Scientist: The target is the arginine repressor, a bacterial regulator of arginine metabolism, and the binder is a 68-residue minibinder.

Target sequence: MSKAQPAGKDRRQQAILALVSRGSAHTQQDIAAALSRRGHRVTQATISRDIHELGLVRSGAGYRSTAALVRELVLSIEVVQPLAVIRTPPGTANLVARRIDEASLPGVAGTVAGDDTIIAVLRQPGASRSLKELLQSGD

Starting binder: HDRRRRRRRLLREIKEAVARQRAEAAREPDDGDGDEEEREARRAQALFRAVQSIMRRHGYVPAFRRLQ

Predicted structure:
């Protein structure tokens, strides 16, 4: 039984992410049109599943990655071992803290979030790299 | 402006708390038995509680905490 997705799925999902990153994915129809131009003729059900698998949400006028939204909200990360101090715009720290918690990073013991500041407690020094990768890297 | 001042004071107090904990850990007797990991766990928990207290004193209402 096939257990691996075809390489075409990977290319299709990369095309969706590219469209989203350019700000051109306003509707599912926009996504379908862009995929058709690249030779990917897929159903709306497939597009809906891709959106869910890629972690895309509709925000404002179009689709955005949740990782990209969180990246915009993390203004700085300062490490004072064994703590990481994360700065966010006012009122958004809890969203960023929830992303950290849901990622279940093994080196992060916990977080305390205020309205514009998060303090993460690190189990070991290497956890700061994983935290930065989660919050500041899109890939 | 007042958010920047609050955050600066918060970070200063956080850094002082970390430094205080390191100084206390350096003064603890090293008896060489098997309880060093328990001491480290207690210090991490104490630091986490200190951070919560510091944030509360500076007008941050903690929205979430988790310590394992």

Where do they meet?

Colleague: On a largely hydrophobic set of target strands that includes Leu83, Val85, Val112, Ile119 and Val121, bordered by Arg87 and an acidic loop carrying Asp115 and Asp116. The binder covers it with two helices and a tail. All the structures and outcomes here are computed predictions, with no laboratory measurement behind them.

Scientist: Compare each mutant with the parent sequence, meaning the best design so far. In what direction, if any, would Ala44Leu move binding?

Colleague: Upward, in the prediction. Ala44, on the binder's second helix, has no consistent contact, while leucine reaches the target's Pro82 and Val121. The longer side chain probably buries hydrophobic surface that alanine leaves uncovered. This mutant becomes the parent sequence.

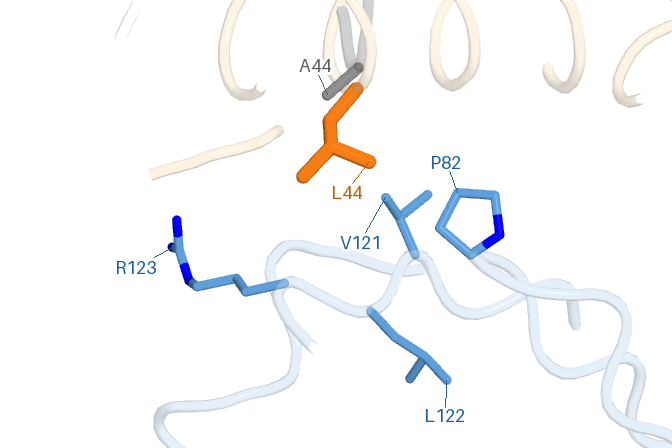
Ala44Leu near the target's Pro82 and Val121, with the old side chain gray, the new one orange and target residues blue. The close-ups each come from a single predicted structure, whose polar contacts are dashed; the text follows the consensus of the predictions, so the two can differ.

Scientist: Is the mutant with Phe48Val and Pro62Trp going to bind worse?

Colleague: Yes, it is predicted to be far worse. Phe48, on the second helix, lies across the target's Gly110, Thr111, Val112 and Val121, and valine keeps only Val121. In the tail, Trp62 retains proline's contact with Val112 and adds Ala113, while the binder's Gln68 loses a backbone hydrogen bond to Arg123. Removing the broad ring is the likelier cause, though the mutations aren't separated.

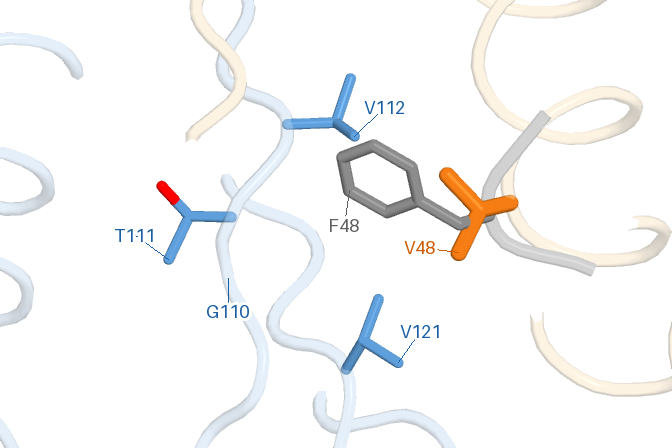
Phe48Val with the target's Gly110, Thr111, Val112 and Val121.

Scientist: Any binding penalty from Leu10Pro, Tyr60His and Arg66Ala?

Colleague: Yes, a large predicted penalty, with no reliable placement on the target. In the parent sequence, Tyr60 rests against the target's Gly114 and Thr117 and hydrogen-bonds to Asp116, whereas Leu10 and Arg66 only graze the surface. Proline may disrupt the first helix, and histidine may not reach as tyrosine does, but I can't divide the blame.

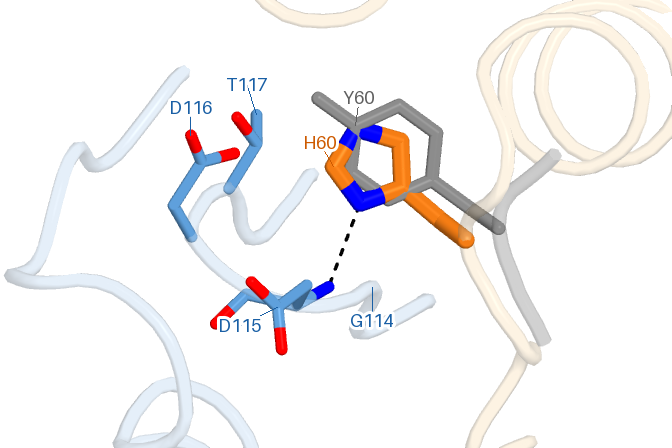
Tyr60His beside the target's Gly114, Asp115, Asp116 and Thr117.

Scientist: Consider Arg3Asn, Arg7Asp and Val18Asp, all on the first helix. Do they raise, lower or preserve binding?

Colleague: They lower predicted binding sharply, and no dependable complex emerges. Arg3 normally touches the target's Pro90 and pairs with Asp115, Arg7 lies against Arg87, and Val18 against Val80 and Leu83. Removing positive charge near the acidic loop and pushing a carboxylate onto a hydrophobic patch could both be costly.

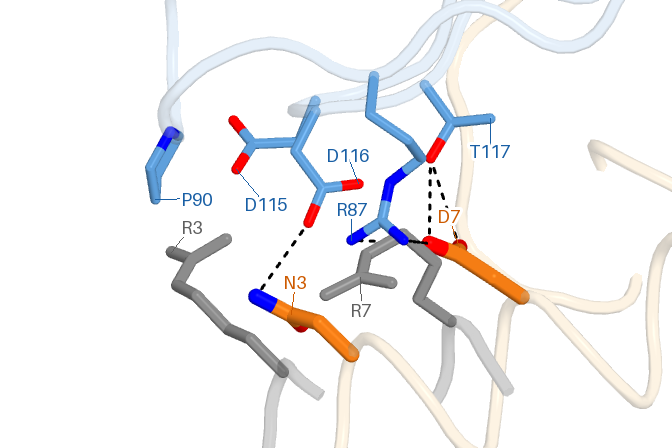
Arg7Asp and Arg3Asn near the target's Arg87, Pro90, Asp115 and Asp116.

Scientist: How would Phe48Tyr change the binder's engagement with the target?

Colleague: Predicted engagement is about unchanged. Tyrosine keeps the target's Thr111, Val112 and Val121, gives up Gly110 and hydrogen-bonds to the Thr111 backbone. Elsewhere, the binder's Arg65 gains a salt bridge with Asp101, and its Met55 loses Ile119. Either aromatic ring seems to suit this spot, and the parent sequence keeps phenylalanine.

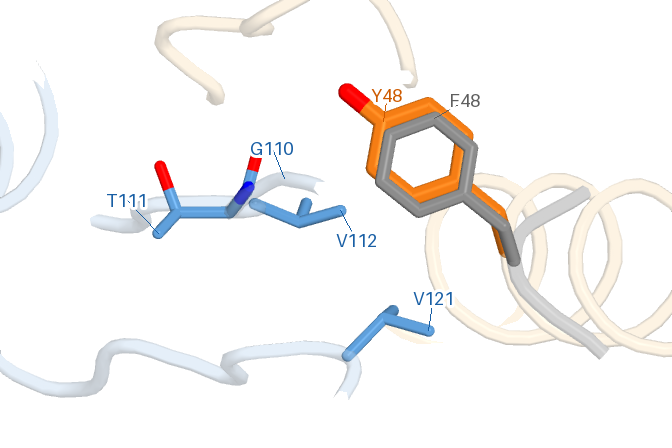
Phe48Tyr against the target's Gly110, Thr111, Val112 and Val121.

Scientist: Before I put Arg7Asp alone on the order sheet, does it hurt binding?

Colleague: Yes, predicted binding suffers. Aspartate replaces the repulsion between Arg7 and the target's Arg87 with a salt bridge and a backbone hydrogen bond, but it also sits near the target's negative Asp116. The binder's Leu11 shifts from Val85 to Glu78, and its Gln68 loses the bond to Arg123. The new repulsion and poorer packing may outweigh the charge pair.

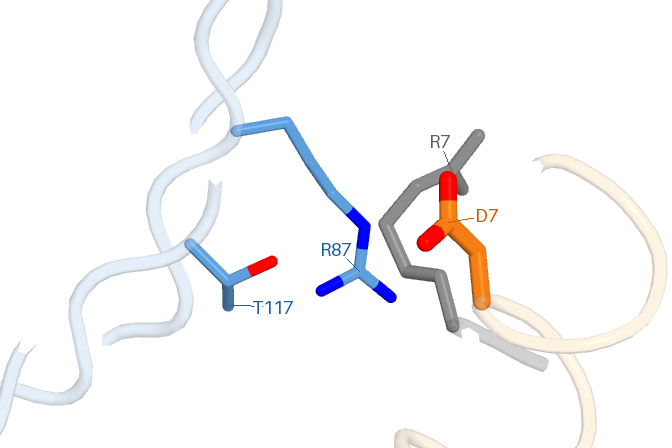
Arg7Asp beside the target's Arg87 and Thr117.

Scientist: Which way would Val51Met, Met55Ile and Gln68Trp move binding?

Colleague: Steeply downward in the prediction, which finds no convincing docked arrangement. Val51 and Met55, on the second helix, both sit against the target's Val112 and Ile119, and Gln68 ends the tail at Arg123. A longer residue at 51 might crowd the core, and branched isoleucine might fit less well than flexible methionine, but neither is tested alone.

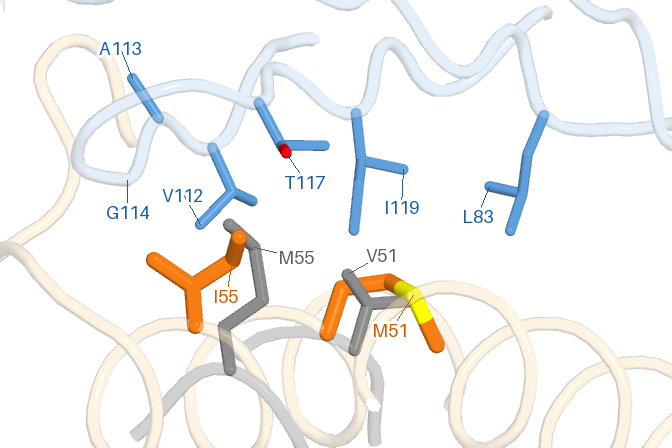
Met55Ile and Val51Met near the target's Val112, Thr117 and Ile119.

Scientist: Will a mutant with Arg7Lys and Leu44Gln bind worse?

Colleague: Yes, far worse by prediction, and its position on the target is uncertain. Lysine keeps the positive charge that Arg7 holds near the target's Arg87. Glutamine puts a polar amide where Leu44 meets Pro82 and Val121. That looks the more damaging change, though lysine may contribute.

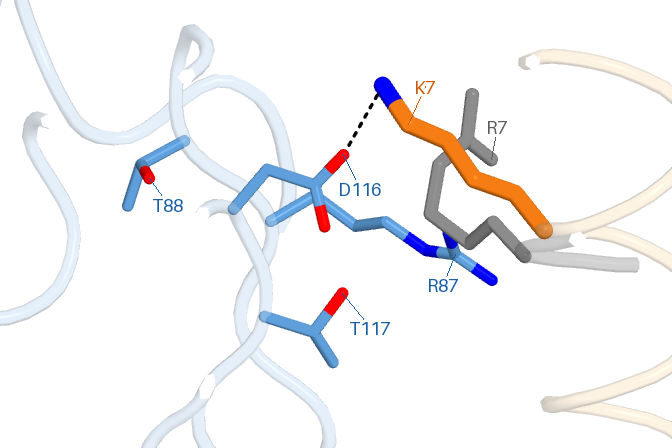
Arg7Lys near the target's Arg87, Asp116 and Thr117.

Scientist: Is there a binding penalty for Leu44Val with Tyr60Ser?

Colleague: Yes, a penalty is predicted. Valine only brushes the target's Ala109 and Val121, giving up leucine's packing on Pro82. Serine stays against Gly114 but loses tyrosine's contact with Thr117 and its hydrogen bond to Asp116. Both replacements appear too short, and either could account for the drop.

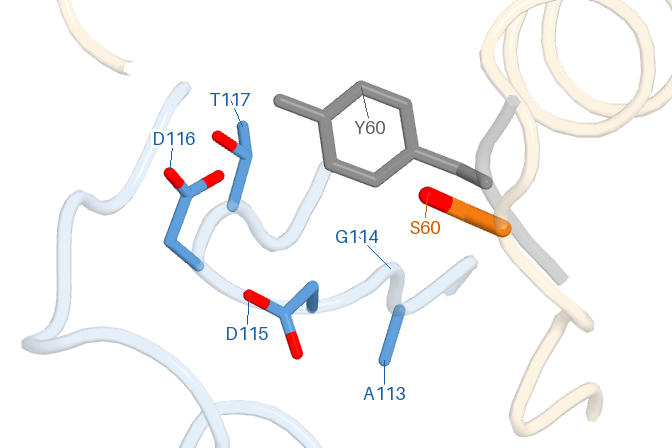
Tyr60Ser beside the target's Gly114, Asp116 and Thr117.

Scientist: Take Arg6Asn with Val18Ile. Is binding raised, lowered or preserved?

Colleague: Greatly lowered, according to the prediction. On the first helix, Asn6 loses arginine's salt bridge with the target's Asp115, while Ile18 meets Val80 and Leu83 just as valine does. The binder's Tyr60 gains contact with Asp115. I suspect the lost charge pair, but isoleucine's extra bulk can't be excluded.

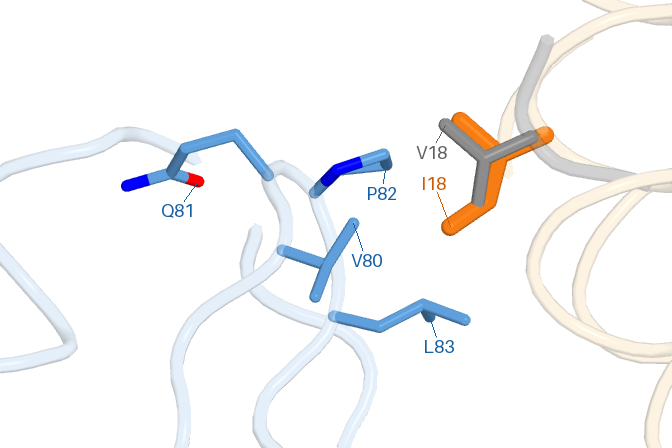
Val18Ile with the target's Val80, Gln81, Pro82 and Leu83.

Scientist: What would Arg6Tyr and Arg22Leu do to engagement?

Colleague: They weaken predicted engagement severely, leaving no trustworthy binding geometry. Tyrosine can't reproduce Arg6's salt bridge with the target's Asp115, and leucine's side chain can't make Arg22's hydrogen bond to the Gln81 backbone. These arginines may together secure the two ends of the first helix.

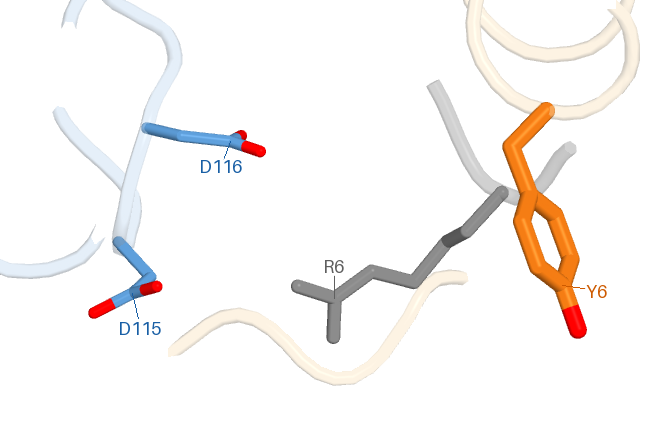
Arg6Tyr near the target's Asp115 and Asp116.

Scientist: Suppose I order Arg7Phe with Tyr60Gln. Does binding suffer?

Colleague: No, the pair is predicted to help. Phe7 lies against the target's Val85 and Arg87 without arginine's charge repulsion. Gln60 keeps Gly114 and the hydrogen bond to Asp116, and adds bonds to the backbone of Asp115 and Asp116. The binder's Arg3 does lose its salt bridge with Asp115. An uncharged ring and a far-reaching amide both plausibly suit their surroundings, so neither gets sole credit. This is the new parent sequence.

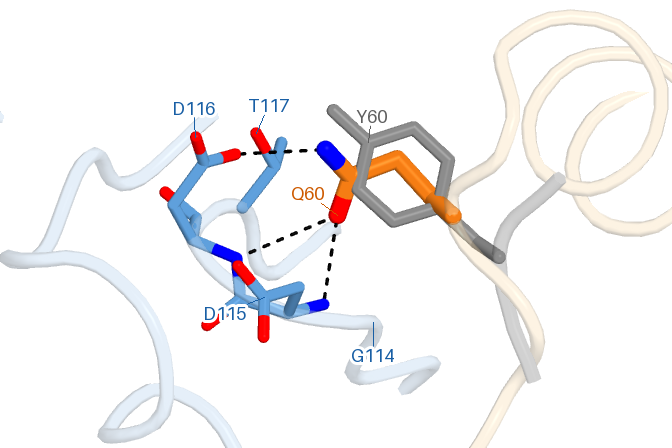
Tyr60Gln beside the target's Gly114, Asp115, Asp116 and Thr117.

Scientist: Where would Ile14Leu and Ala63Glu take binding?

Colleague: Predicted binding stays put. On the first helix, Leu14 sits more firmly on the target's Leu83 and Ile119 than isoleucine does, but the binder's Val18 loses Val80 and its Leu44 loses Pro82, perhaps cancelling the gain. Glu63, in the tail, keeps alanine's hydrogen bond to Ala113, which involves only backbone atoms. Neither mutation is kept.

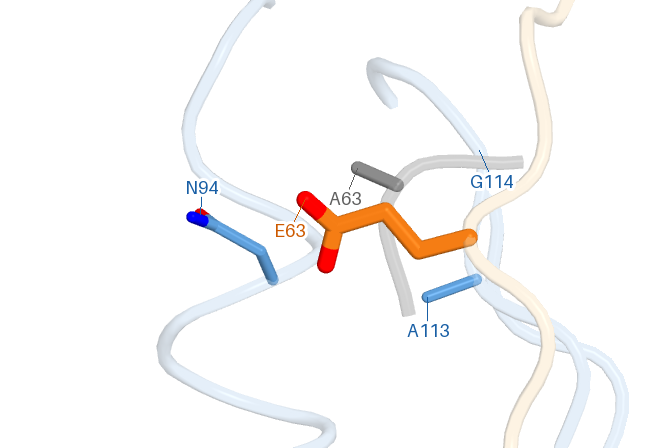
Ala63Glu near the target's Asn94, Ala113 and Gly114.

Scientist: Is the mutant with Phe64Met and Arg65Ile a worse binder?

Colleague: No, it is expected to bind about equally. Both original tail residues just skim the target's Thr111. Met64 reaches Ala97 and Arg98 and makes a backbone hydrogen bond with Ala113, while Ile65 remains marginal and the binder's Leu67 loses Ala109. The tail seems to trade contacts without net benefit, so the parent sequence stands.

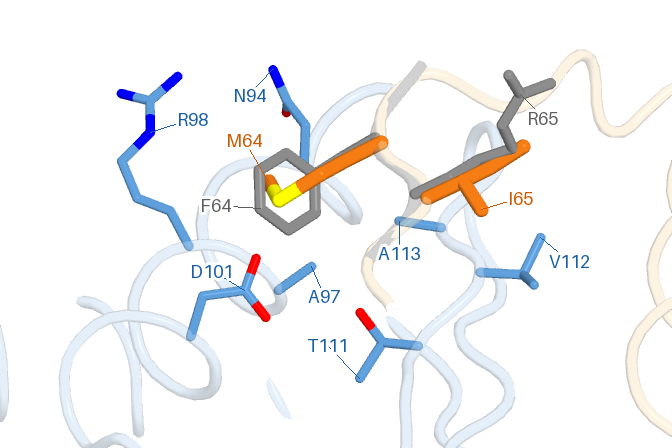
Phe64Met and Arg65Ile near the target's Ala97, Arg98, Thr111 and Ala113.

Scientist: Do Arg22Gln, Ala63Glu and Leu67Ile carry a binding penalty?

Colleague: Yes, the prediction shows one. Gln22 only grazes the target's Gln81, losing arginine's hydrogen bond to its backbone. Glu63 keeps the backbone bond to Ala113, Ile67 touches Ala109 as leucine does, and the binder's Arg65 gains Ala97. Since Ala63Glu also appears in a neutral mutant, the shorter reach at 22 is the leading suspect.

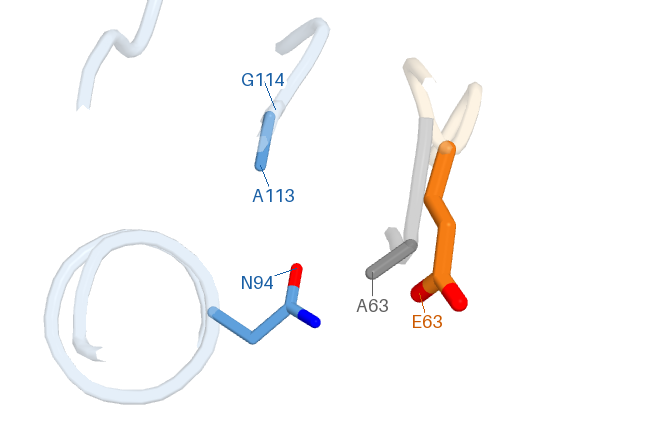
Ala63Glu with the target's Asn94, Ala113 and Gly114.

Scientist: Consider Val51Ala, Gln52Arg and Phe64Val. Do they raise, lower or preserve binding?

Colleague: They raise predicted binding. Ala51 still meets the target's Ile119, Arg52 rests on Val112 as glutamine does, and Val64 gives up a faint contact with Thr111. The binder's Ile14 settles onto Leu83 and Val85 and its Phe48 gains Ala109, while Leu44, Pro62 and Leu67 lose Pro82, Val112 and Ala109 respectively. A smaller residue at 51 may let the helices seat differently, but the contacts don't establish the cause. All three enter the parent sequence.

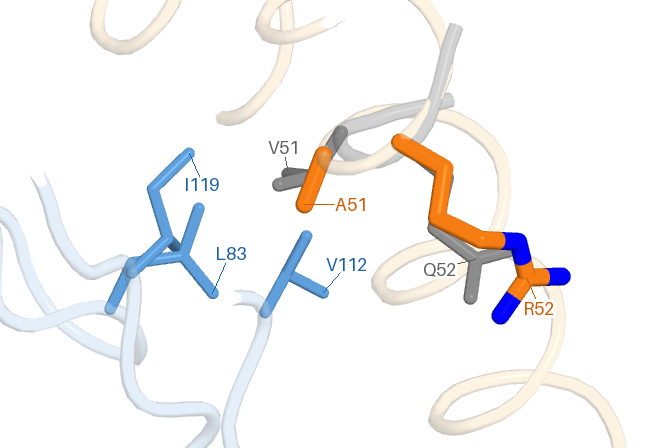
Val51Ala and Gln52Arg with the target's Leu83, Val112 and Ile119.

Scientist: How would Asp30Glu affect engagement?

Colleague: It leaves predicted engagement essentially unchanged. This position lies in the loop between the binder's helices, where neither residue contacts the target consistently, and the charge is the same. The parent sequence keeps aspartate.

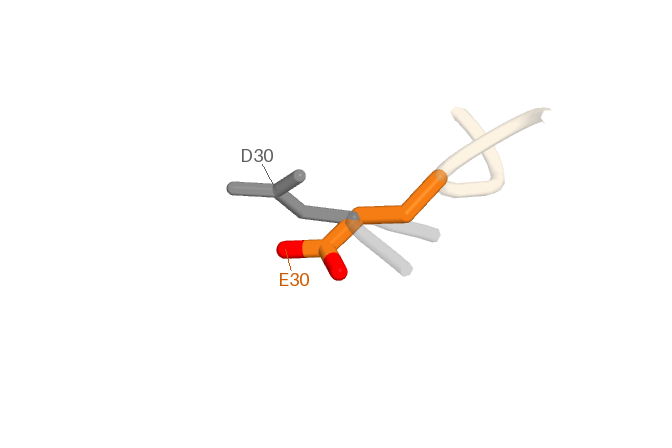
Asp30Glu, with no target residue close enough to be drawn.

Scientist: Before Glu13Asp goes on an order sheet, would it hurt binding?

Colleague: No, it is predicted to be about neutral. Neither side chain at this first-helix position has a lasting target contact. The binder's Arg3 loses its salt bridge with Asp116, apparently at little cost. Glutamate stays.

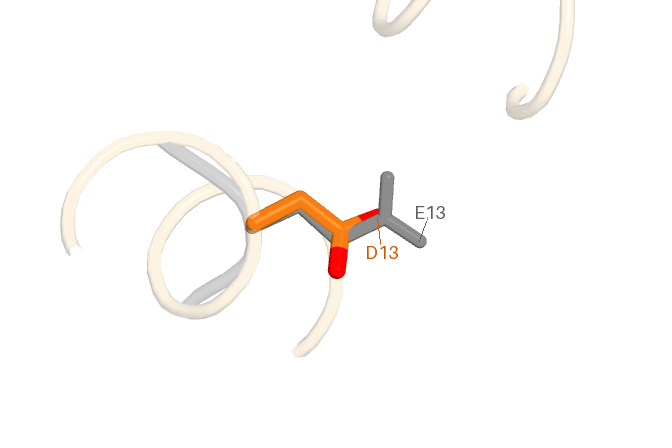
Glu13Asp, with no target residue near enough to be shown.

Scientist: Which design is best overall?

Colleague: The one carrying Arg7Phe, Ala44Leu, Val51Ala, Gln52Arg, Tyr60Gln and Phe64Val. It is predicted to bind far better than the starting binder, and its interface is modelled with confidence.

Final binder: HDRRRRFRRLLREIKEAVARQRAEAAREPDDGDGDEEEREARRLQALFRAARSIMRRHGQVPAVRRLQ

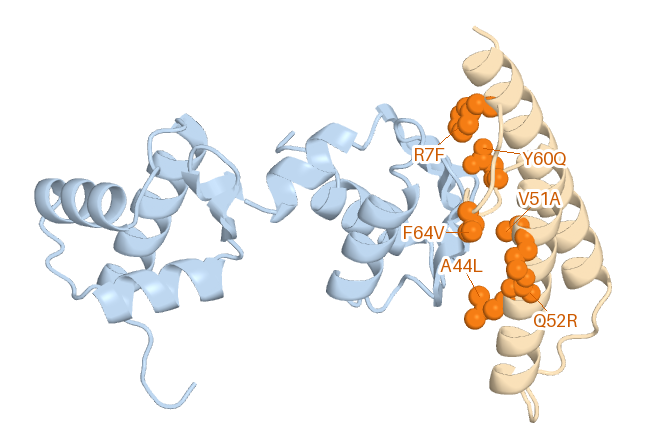
The final complex, with the target pale blue, the binder pale orange and side chains that differ from the start as orange spheres.

Scientist: So what does this target want from a binder?

Colleague: The predictions favor broad hydrophobic coverage of its strands. On the binder's first helix, Leu11, Ile14 and Val18 cover the target's Val80, Leu83 and Val85. On the second, Leu44, Leu47, an aromatic ring at 48 and Met55 cover Ala109, Val112, Ile119 and Val121, with a small residue sufficient at 51.

At the edges, they favor Phe7 against the target's Arg87, Gln60 hydrogen-bonding to the acidic loop and Arg22 reaching the Gln81 backbone. Arg3 and Arg6 seem worth keeping near that loop, although Arg6 has no steady contact in the final complex. They argue against aspartate at 7 and, less certainly because the mutations come in groups, against short side chains at 48 or 60, shortening Leu44, polar residues at 18 or 44, and proline within the first helix.